A protein surface that mixes hydrocarbon side chains with charged ones poses a double problem: a binder must exclude water from the first kind without leaving the second short of polar partners. Such a surface, formed by helices and a neighbouring strand, was the site here on a RelE/StbE family addiction module toxin from Lancefieldella rimae. All structures and binding outcomes were computed rather than measured.

The target sequence was: MTYEIRFTKTARRQIHEITFYLKKLGPAAANRFLENLRNQIKLLESGVIDYGKSHIKELAAVDIHSCLAGKYVLLYRVLDGTIVILSVFHGSQDYAKLFRESPCGV

The starting binder, a nanobody, was: DVQLVESGGGSVQAGGSLRLSCAASGRTSSRNIMAWFRQAPGKEREFVVAIDRFDGSTSYADSVKGRFTISVDNAKDTVYLQMNSLKPEDTAVYYCAADPFDLPDEDFYSYWGLGTQVTVSS

Backbone model:
Amino acid sequence: MTYEIRFTKTARRQIHEITFYLKKLGPAAANRFLENLRNQIKLLESGVIDYGKSHIKELAAVDIHSCLAGKYVLLYRVLDGTIVILSVFHGSQDYAKLFRESPCGV
Amino acid sequence: DVQLVESGGGSVQAGGSLRLSCAASGRTSSRNIMAWFRQAPGKEREFVVAIDRFDGSTSYADSVKGRFTISVDNAKDTVYLQMNSLKPEDTAVYYCAADPFDLPDEDFYSYWGLGTQVTVSS
Repeated sequence: MTYEIRFTKTARRQIHEITFYLKKLGPAAANRFLENLRNQIKLLESGVIDYGKSHIKELAAVDIHSCLAGKYVLLYRVLDGTIVILSVFHGSQDYAKLFRESPCGV
Repeated sequence: DVQLVESGGGSVQAGGSLRLSCAASGRTSSRNIMAWFRQAPGKEREFVVAIDRFDGSTSYADSVKGRFTISVDNAKDTVYLQMNSLKPEDTAVYYCAADPFDLPDEDFYSYWGLGTQVTVSS
């Protein structure tokens, strides 16, 4: 089964901000982030890999899934043939706390 | 996995109008953002306009605001660029581009058309 992929306003803003930040460090860093992100989105769309719910209890309790795109974590929900990418965080961040405290753009 | 085909280019007199089309096909998740860029002879390729296909939000380069309008027909997978009040400095090859994300510059867009020539005579 293939999935439709959608992004919240929050996730789109985060991707733009991360890309802009990484470009300042060098175009190669930004390109690697985007390549990793695009590849992971293609994998999610294919439905071949089931990453399951987050290992973080607070996120799993509200049916949030997570997967990696390089060093970044994608938080997403699966809804009737659609995957909604909710947020993108660097894996070193306390993203469970940041997600809980973020404005809902879903 | 995305193909983009521009059409509608041609020659017009200054003050005239043209409508460009970009027909898209392939993976929809790879083309949420669709954009037009242009390249005049001897110049760097520059951003013209972009649209987010989901929420319809747009952004325009200052040089074309008020004269150019982007629109999308999602049923036909086609984006249009209506160009009014054309000036000789609008002469360029116009390129359709697409990507999943709204990106800060052209170097990051994944998919590109071959371009269509627009020539504006004085």

Numbering ran sequentially along each chain, not by an antibody scheme. In each contact below, the residue making it belonged to the binder and its partners to the target. Every mutant was built on the running best, initially the starting nanobody, and its replacements were carried forward only where stated.

F101->M/P104->N altered the binder's CDR3 loop, where F101 lay against F7, I15, L34 and L37, and P104 against T19. With the running best as the point of comparison, the predicted binding outcome was a loss. The mutant could not be placed reliably on the target. Giving up both a flat ring and a rigid proline may have left the loop too flexible.

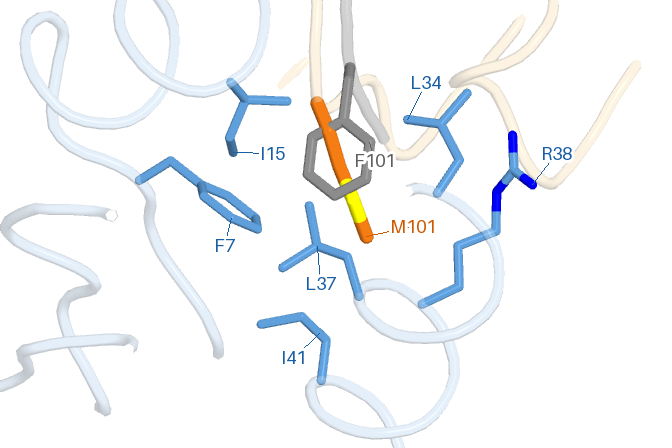
F101->M beside target F7, I15, L34 and L37, with the old side chain gray, the new one orange and target residues blue. Here and below, any dashes link polar atoms that lie close in one sampled model; the text goes by what most predictions agree on, which may be fewer bonds.

N32->Q/P100->I/D107->E changed residues that only grazed R12, R38 and N31, respectively. Predicted binding went up, and this mutant became the running best. Q32 hydrogen-bonded to the I5 backbone, and E107 formed a salt bridge with K23. I100 settled against F7, R38 and I41 and made a backbone hydrogen bond to R12. Longer polar side chains and added hydrocarbon probably closed gaps, though their contributions could not be separated.

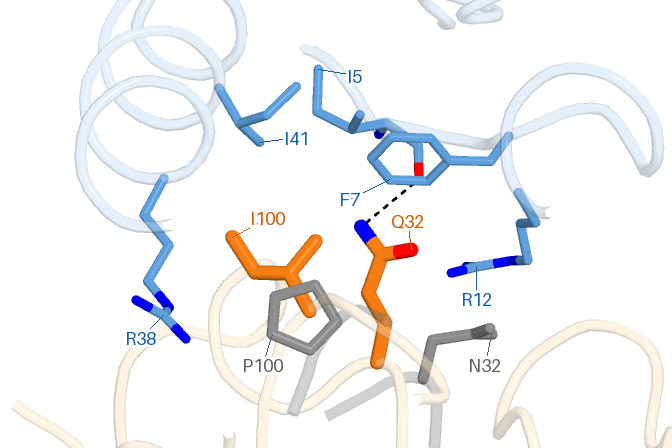
P100->I and N32->Q with target I5, F7, R12, R38 and I41.

I100->V/F108->I shortened the side chain lying on F7, R38 and I41 and removed a ring that covered T19, K23, A30 and L34. Versus the running best, the mutant was predicted to bind far worse. No dependable complex emerged. Both replacements remained hydrophobic, which suggested that size and shape mattered as well.

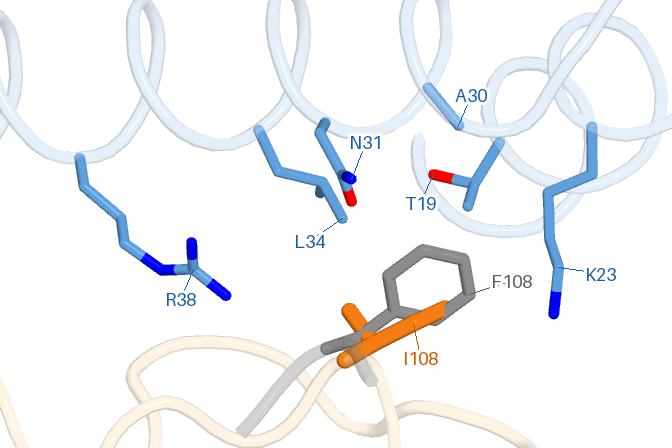
F108->I with target T19, K23, A30 and L34.

F54->L/L103->I changed a CDR2 residue resting on R6 and a CDR3 residue touching H16, T19 and L34. Predicted binding was far better than that of the running best, and both replacements were kept. L54 still met R6, while I103 touched T19, F20 and L34. Nearby, D102 gained a hydrogen bond to H16, and E107 one to N31. The different branching of isoleucine may have reseated the loop, but L54 could equally have contributed.

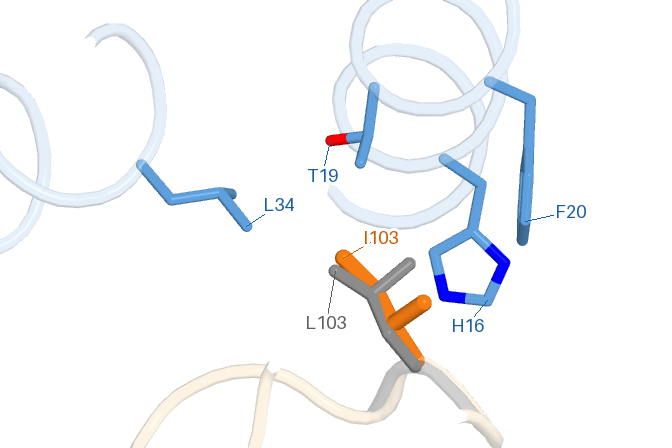
L103->I with target H16, T19, F20 and L34.

D102->Y/I103->T replaced the aspartate hydrogen-bonded to H16 and the isoleucine lying on T19, F20 and L34. The computed outcome against the running best was a large loss of binding. The new contacts were uncertain. Tyrosine may have been too bulky, or threonine too small and polar to cover that patch.

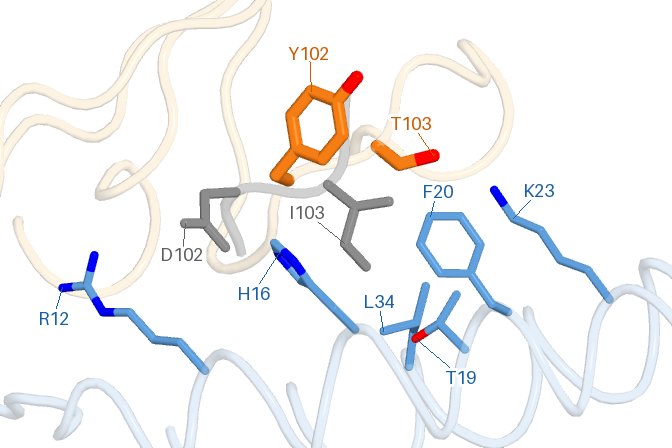
D102->Y/I103->T with target H16, T19, F20 and L34.

D52->R/D99->Y removed the carboxylates paired with R12 and R38, respectively. Predicted binding went sharply down. No trustworthy arrangement was found, but R38 presumably lost its counter-charge, and the new arginine may have repelled R12.

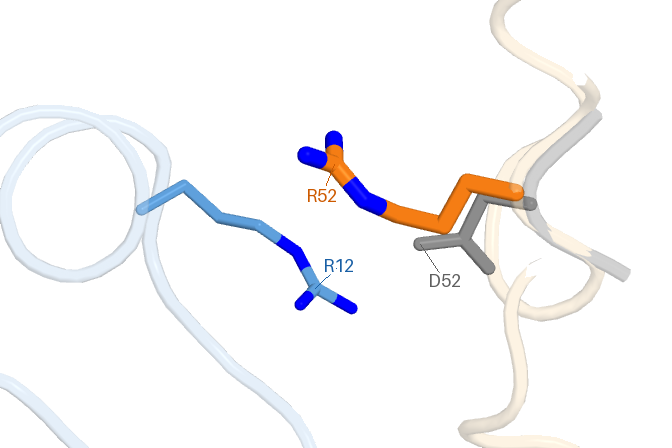
D52->R near target R12, with the mutant laid onto the earlier design's pose.

S29->D/E107->D changed a CDR1 serine hydrogen-bonded to E45 and the glutamate that engaged K23 and N31. Versus the running best, it was expected to bind far worse. Its position on the target was unresolved. An acid facing E45 could have been repelled, while the shorter D107 may have fallen short of K23.

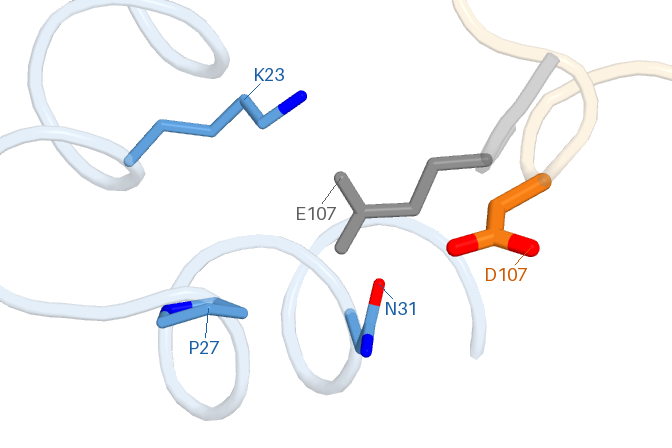
E107->D with target K23, P27 and N31.

In S29->N/I33->W/F101->E, the old serine had bonded to E45, the isoleucine had leaned on R12, and the phenylalanine had sat among F7, I15, L34, L37, R38 and I41. Modelled binding was far worse than that of the running best, with no reliable geometry. Burying a carboxylate among hydrocarbons is costly and was a plausible cause, although the bulky tryptophan offered another.

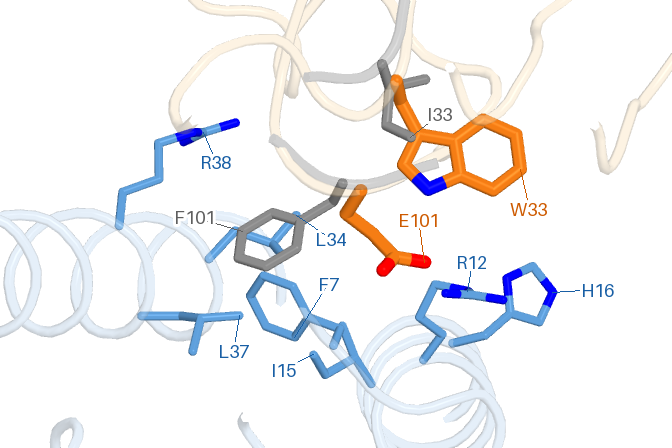
F101->E and I33->W with target F7, R12, I15, L34 and L37.

D99->Q/F108->W neutralized the salt-bridge partner of R38 and enlarged the ring spanning T19, K23, A30, N31 and L34. Relative to the running best, the predicted outcome was a large loss. No clear binding mode remained, so either lost charge pairing or crowding might have been responsible.

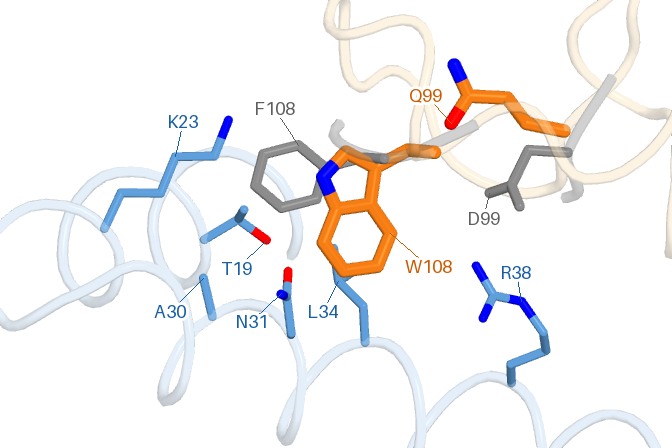
D99->Q/F108->W with target T19, K23, L34 and R38.

S29->I/D52->L/F101->Y replaced the polar partners of E45 and R12 and added a hydroxyl to the ring seated among F7, I15, L34 and L37. Computed binding fell far below the running best. The nanobody moved to a different position, with L52 on L68 and Y95, Y101 against K71, H90, G91 and S92, and I29 lacking a consistent partner. The hydroxyl may have been unwelcome in the original hydrophobic cluster, but it was not tested alone.

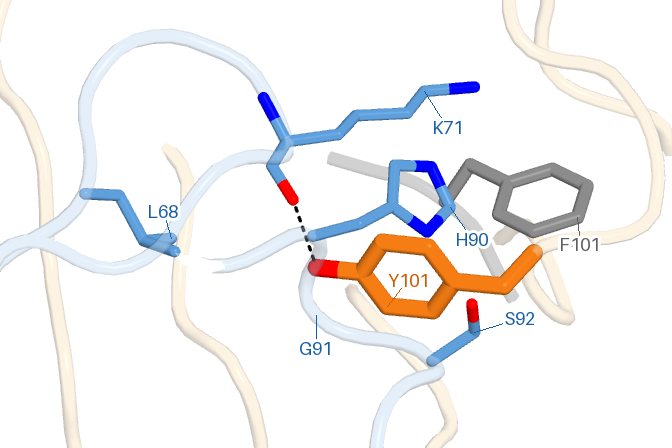
F101->Y with target L68, K71, H90, G91 and S92, the old binder laid onto the new pose.

S29->I/D52->N again changed the serine bonded to E45 and the aspartate paired with R12. It was predicted to bind far better than the running best and took its place. I29 nestled against I5, I41 and E45, whereas N52 scarcely reached R12. Binder R27 and Q32 gained hydrogen bonds to the backbones of K42 and I5, respectively. A better-seated CDR1 probably outweighed the lost salt bridge. The preceding mutant had also carried I29, showing how strongly an outcome could depend on the accompanying replacements.

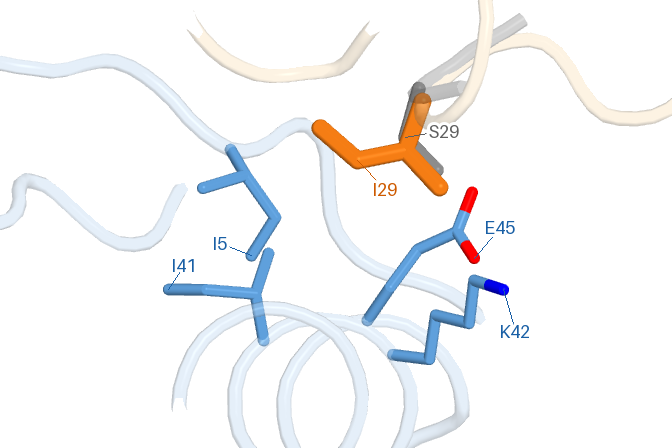
S29->I with target I5, I41, K42 and E45.

S30->Y/F108->W enlarged a serine that just brushed K42 and the ring covering T19, K23, A30, N31 and L34. Predicted binding was far worse than that of the running best. W108 kept the same partners, while Y30 lay against K42 and binder R27 lost its hold on that lysine. Tyrosine may have displaced R27, though tryptophan, now present in two losing mutants, remained suspect.

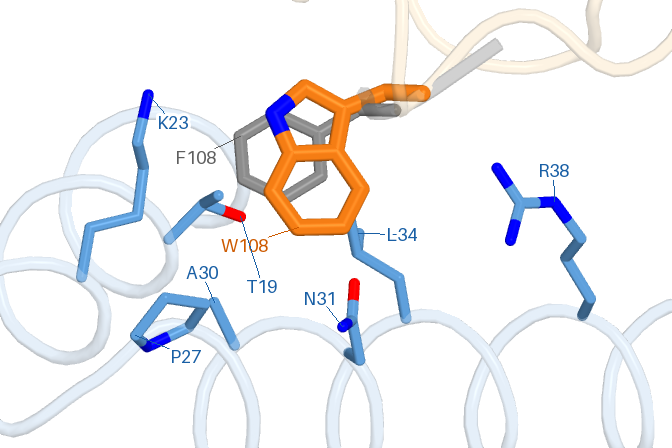
F108->W with target T19, K23, A30, N31 and L34.

Q32->N/L54->F/E107->D restored three starting residues. Q32 had bonded to I5 and R12, L54 had touched E4 and R6, and E107 had paired with K23. The modelled outcome against the running best was a large loss. F54 still met R6, but N32 and D107 hardly reached the target, and binder I33, I100 and D102 lost contacts with R12 as D55 gained one. A single methylene of reach may have mattered at either polar position.

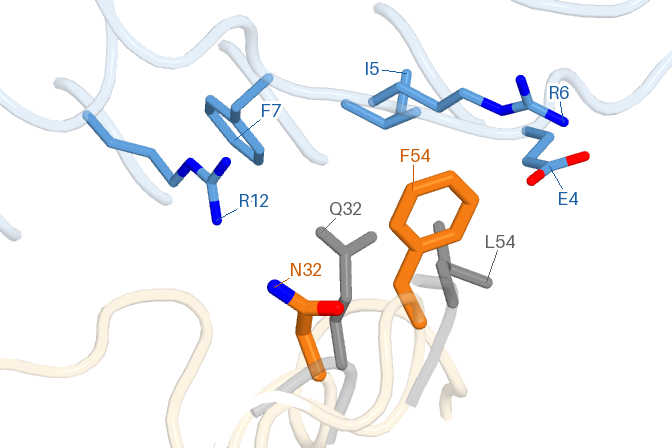
L54->F and Q32->N with target E4, I5, R6, F7 and R12.

I29->W/F101->N enlarged the residue on I5, I41 and E45 and shrank the one on F7, I15, L34, L37 and R38. Predicted binding dropped steeply. W29 spread onto F7, R38 and K42 as well, but N101 retained only L34, and the positive charge of binder R27 came close to that of K42. Broader contact in CDR1 apparently could not compensate for a largely vacated hydrophobic cluster.

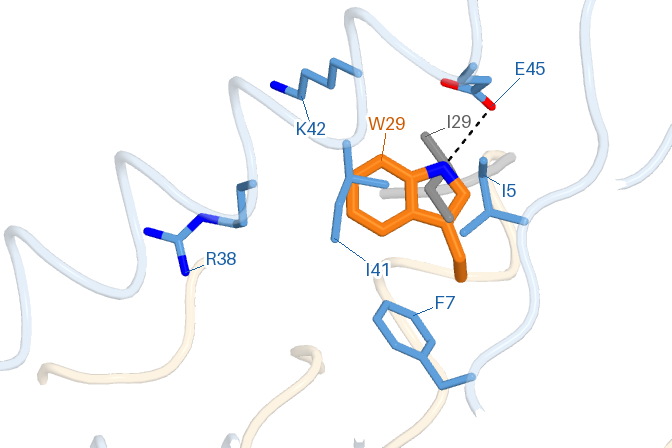
I29->W with target I5, F7, R38, I41, K42 and E45.

Q32->T/I100->E changed the glutamine linking I5 and R12 and the isoleucine against F7, R38 and I41. Versus the running best, it was computed to bind far worse. E100 formed a salt bridge with R38 but left F7 and I41, and T32 made neither of the glutamine's hydrogen bonds. The new ion pair seemed insufficient to repay those losses.

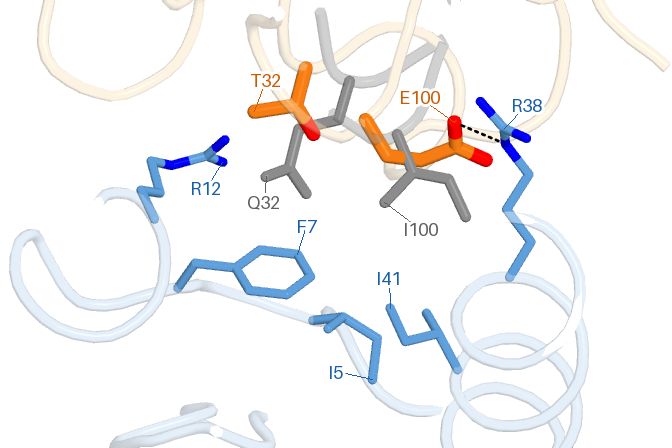
Q32->T/I100->E with target I5, F7, R12, R38 and I41.

Q32->M/E107->Y/F108->E removed the amide bonded to I5 and R12, the acid paired with K23, and the ring over T19, A30 and L34. Expected binding was far worse than that of the running best. The complex was too uncertain to interpret, although each replacement discarded the chemistry behind an existing contact.

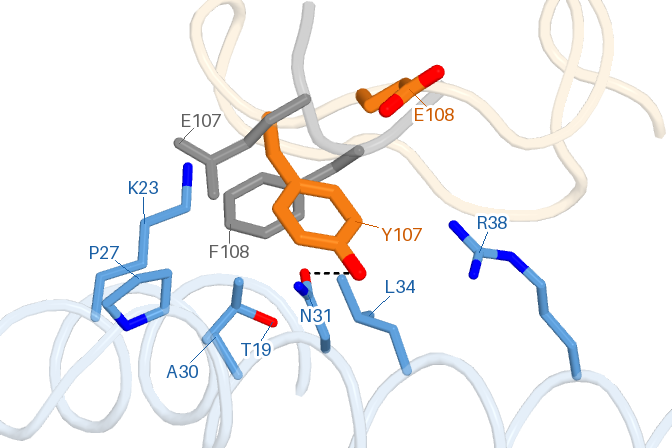
F108->E and E107->Y with target T19, K23, A30 and L34.

In D102->F/P104->F/F108->Q, the old aspartate had engaged R12 and H16, the proline had skimmed H16, and the phenylalanine had covered T19, K23, A30, N31 and L34. The predicted outcome against the running best was a loss. F102 rested on R12 without the former polar bonds, F104 hardly met H16, and Q108 kept only L34 and the backbone hydrogen bond to R38. Rings added elsewhere in the loop apparently did not substitute for what was removed.

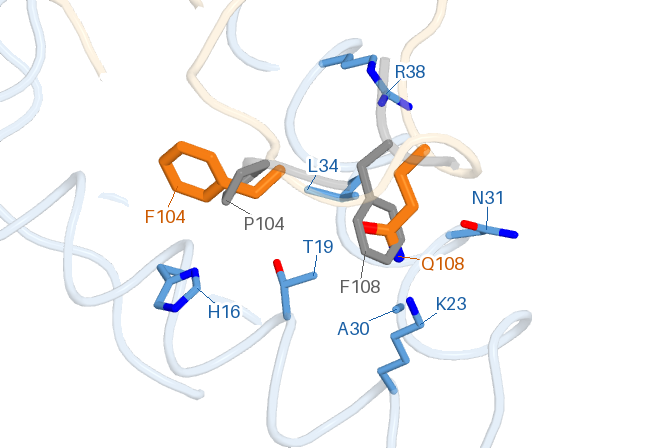
F108->Q and P104->F with target H16, T19, K23, L34 and R38.

The best design overall carried S29->I/N32->Q/D52->N/F54->L/P100->I/L103->I/D107->E and was predicted to bind far better than the starting nanobody, with a confidently modelled interface.

Its sequence was: DVQLVESGGGSVQAGGSLRLSCAASGRTISRQIMAWFRQAPGKEREFVVAINRLDGSTSYADSVKGRFTISVDNAKDTVYLQMNSLKPEDTAVYYCAADIFDIPDEEFYSYWGLGTQVTVSS

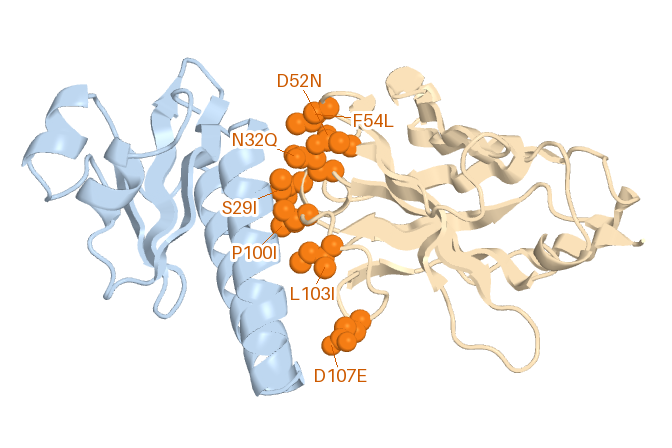
The whole final complex, with the target pale blue, the binder pale orange and side chains that differ from the start as orange spheres.

Taken together, the predictions favored a hydrophobic centre supplied by CDR3: F101 among target F7, I15, L34 and L37, and F108 across target T19, K23, A30 and L34. Isoleucines at binder positions 100 and 103 extended this surface, as did one at 29 against target I5 and I41. Around it they favored polar side chains of suitable reach and charge, with Q32 bonding to target I5 and R12, D99 facing R38, D102 engaging R12 and H16, and D105 and E107 facing K23. Leucine served at binder position 54, and an acid at 52 was dispensable in the company of I29.

The predictions disfavored mutants that replaced either central phenylalanine, even with a larger aromatic residue, put small or polar side chains at 100 or 103, shortened 32 or 107, removed the acids at 99 or 102, or set like charges face to face. Because replacements always came in groups, these preferences remained inferences, but they pointed toward closely fitted hydrocarbon at the centre and complementary polar groups at the rim.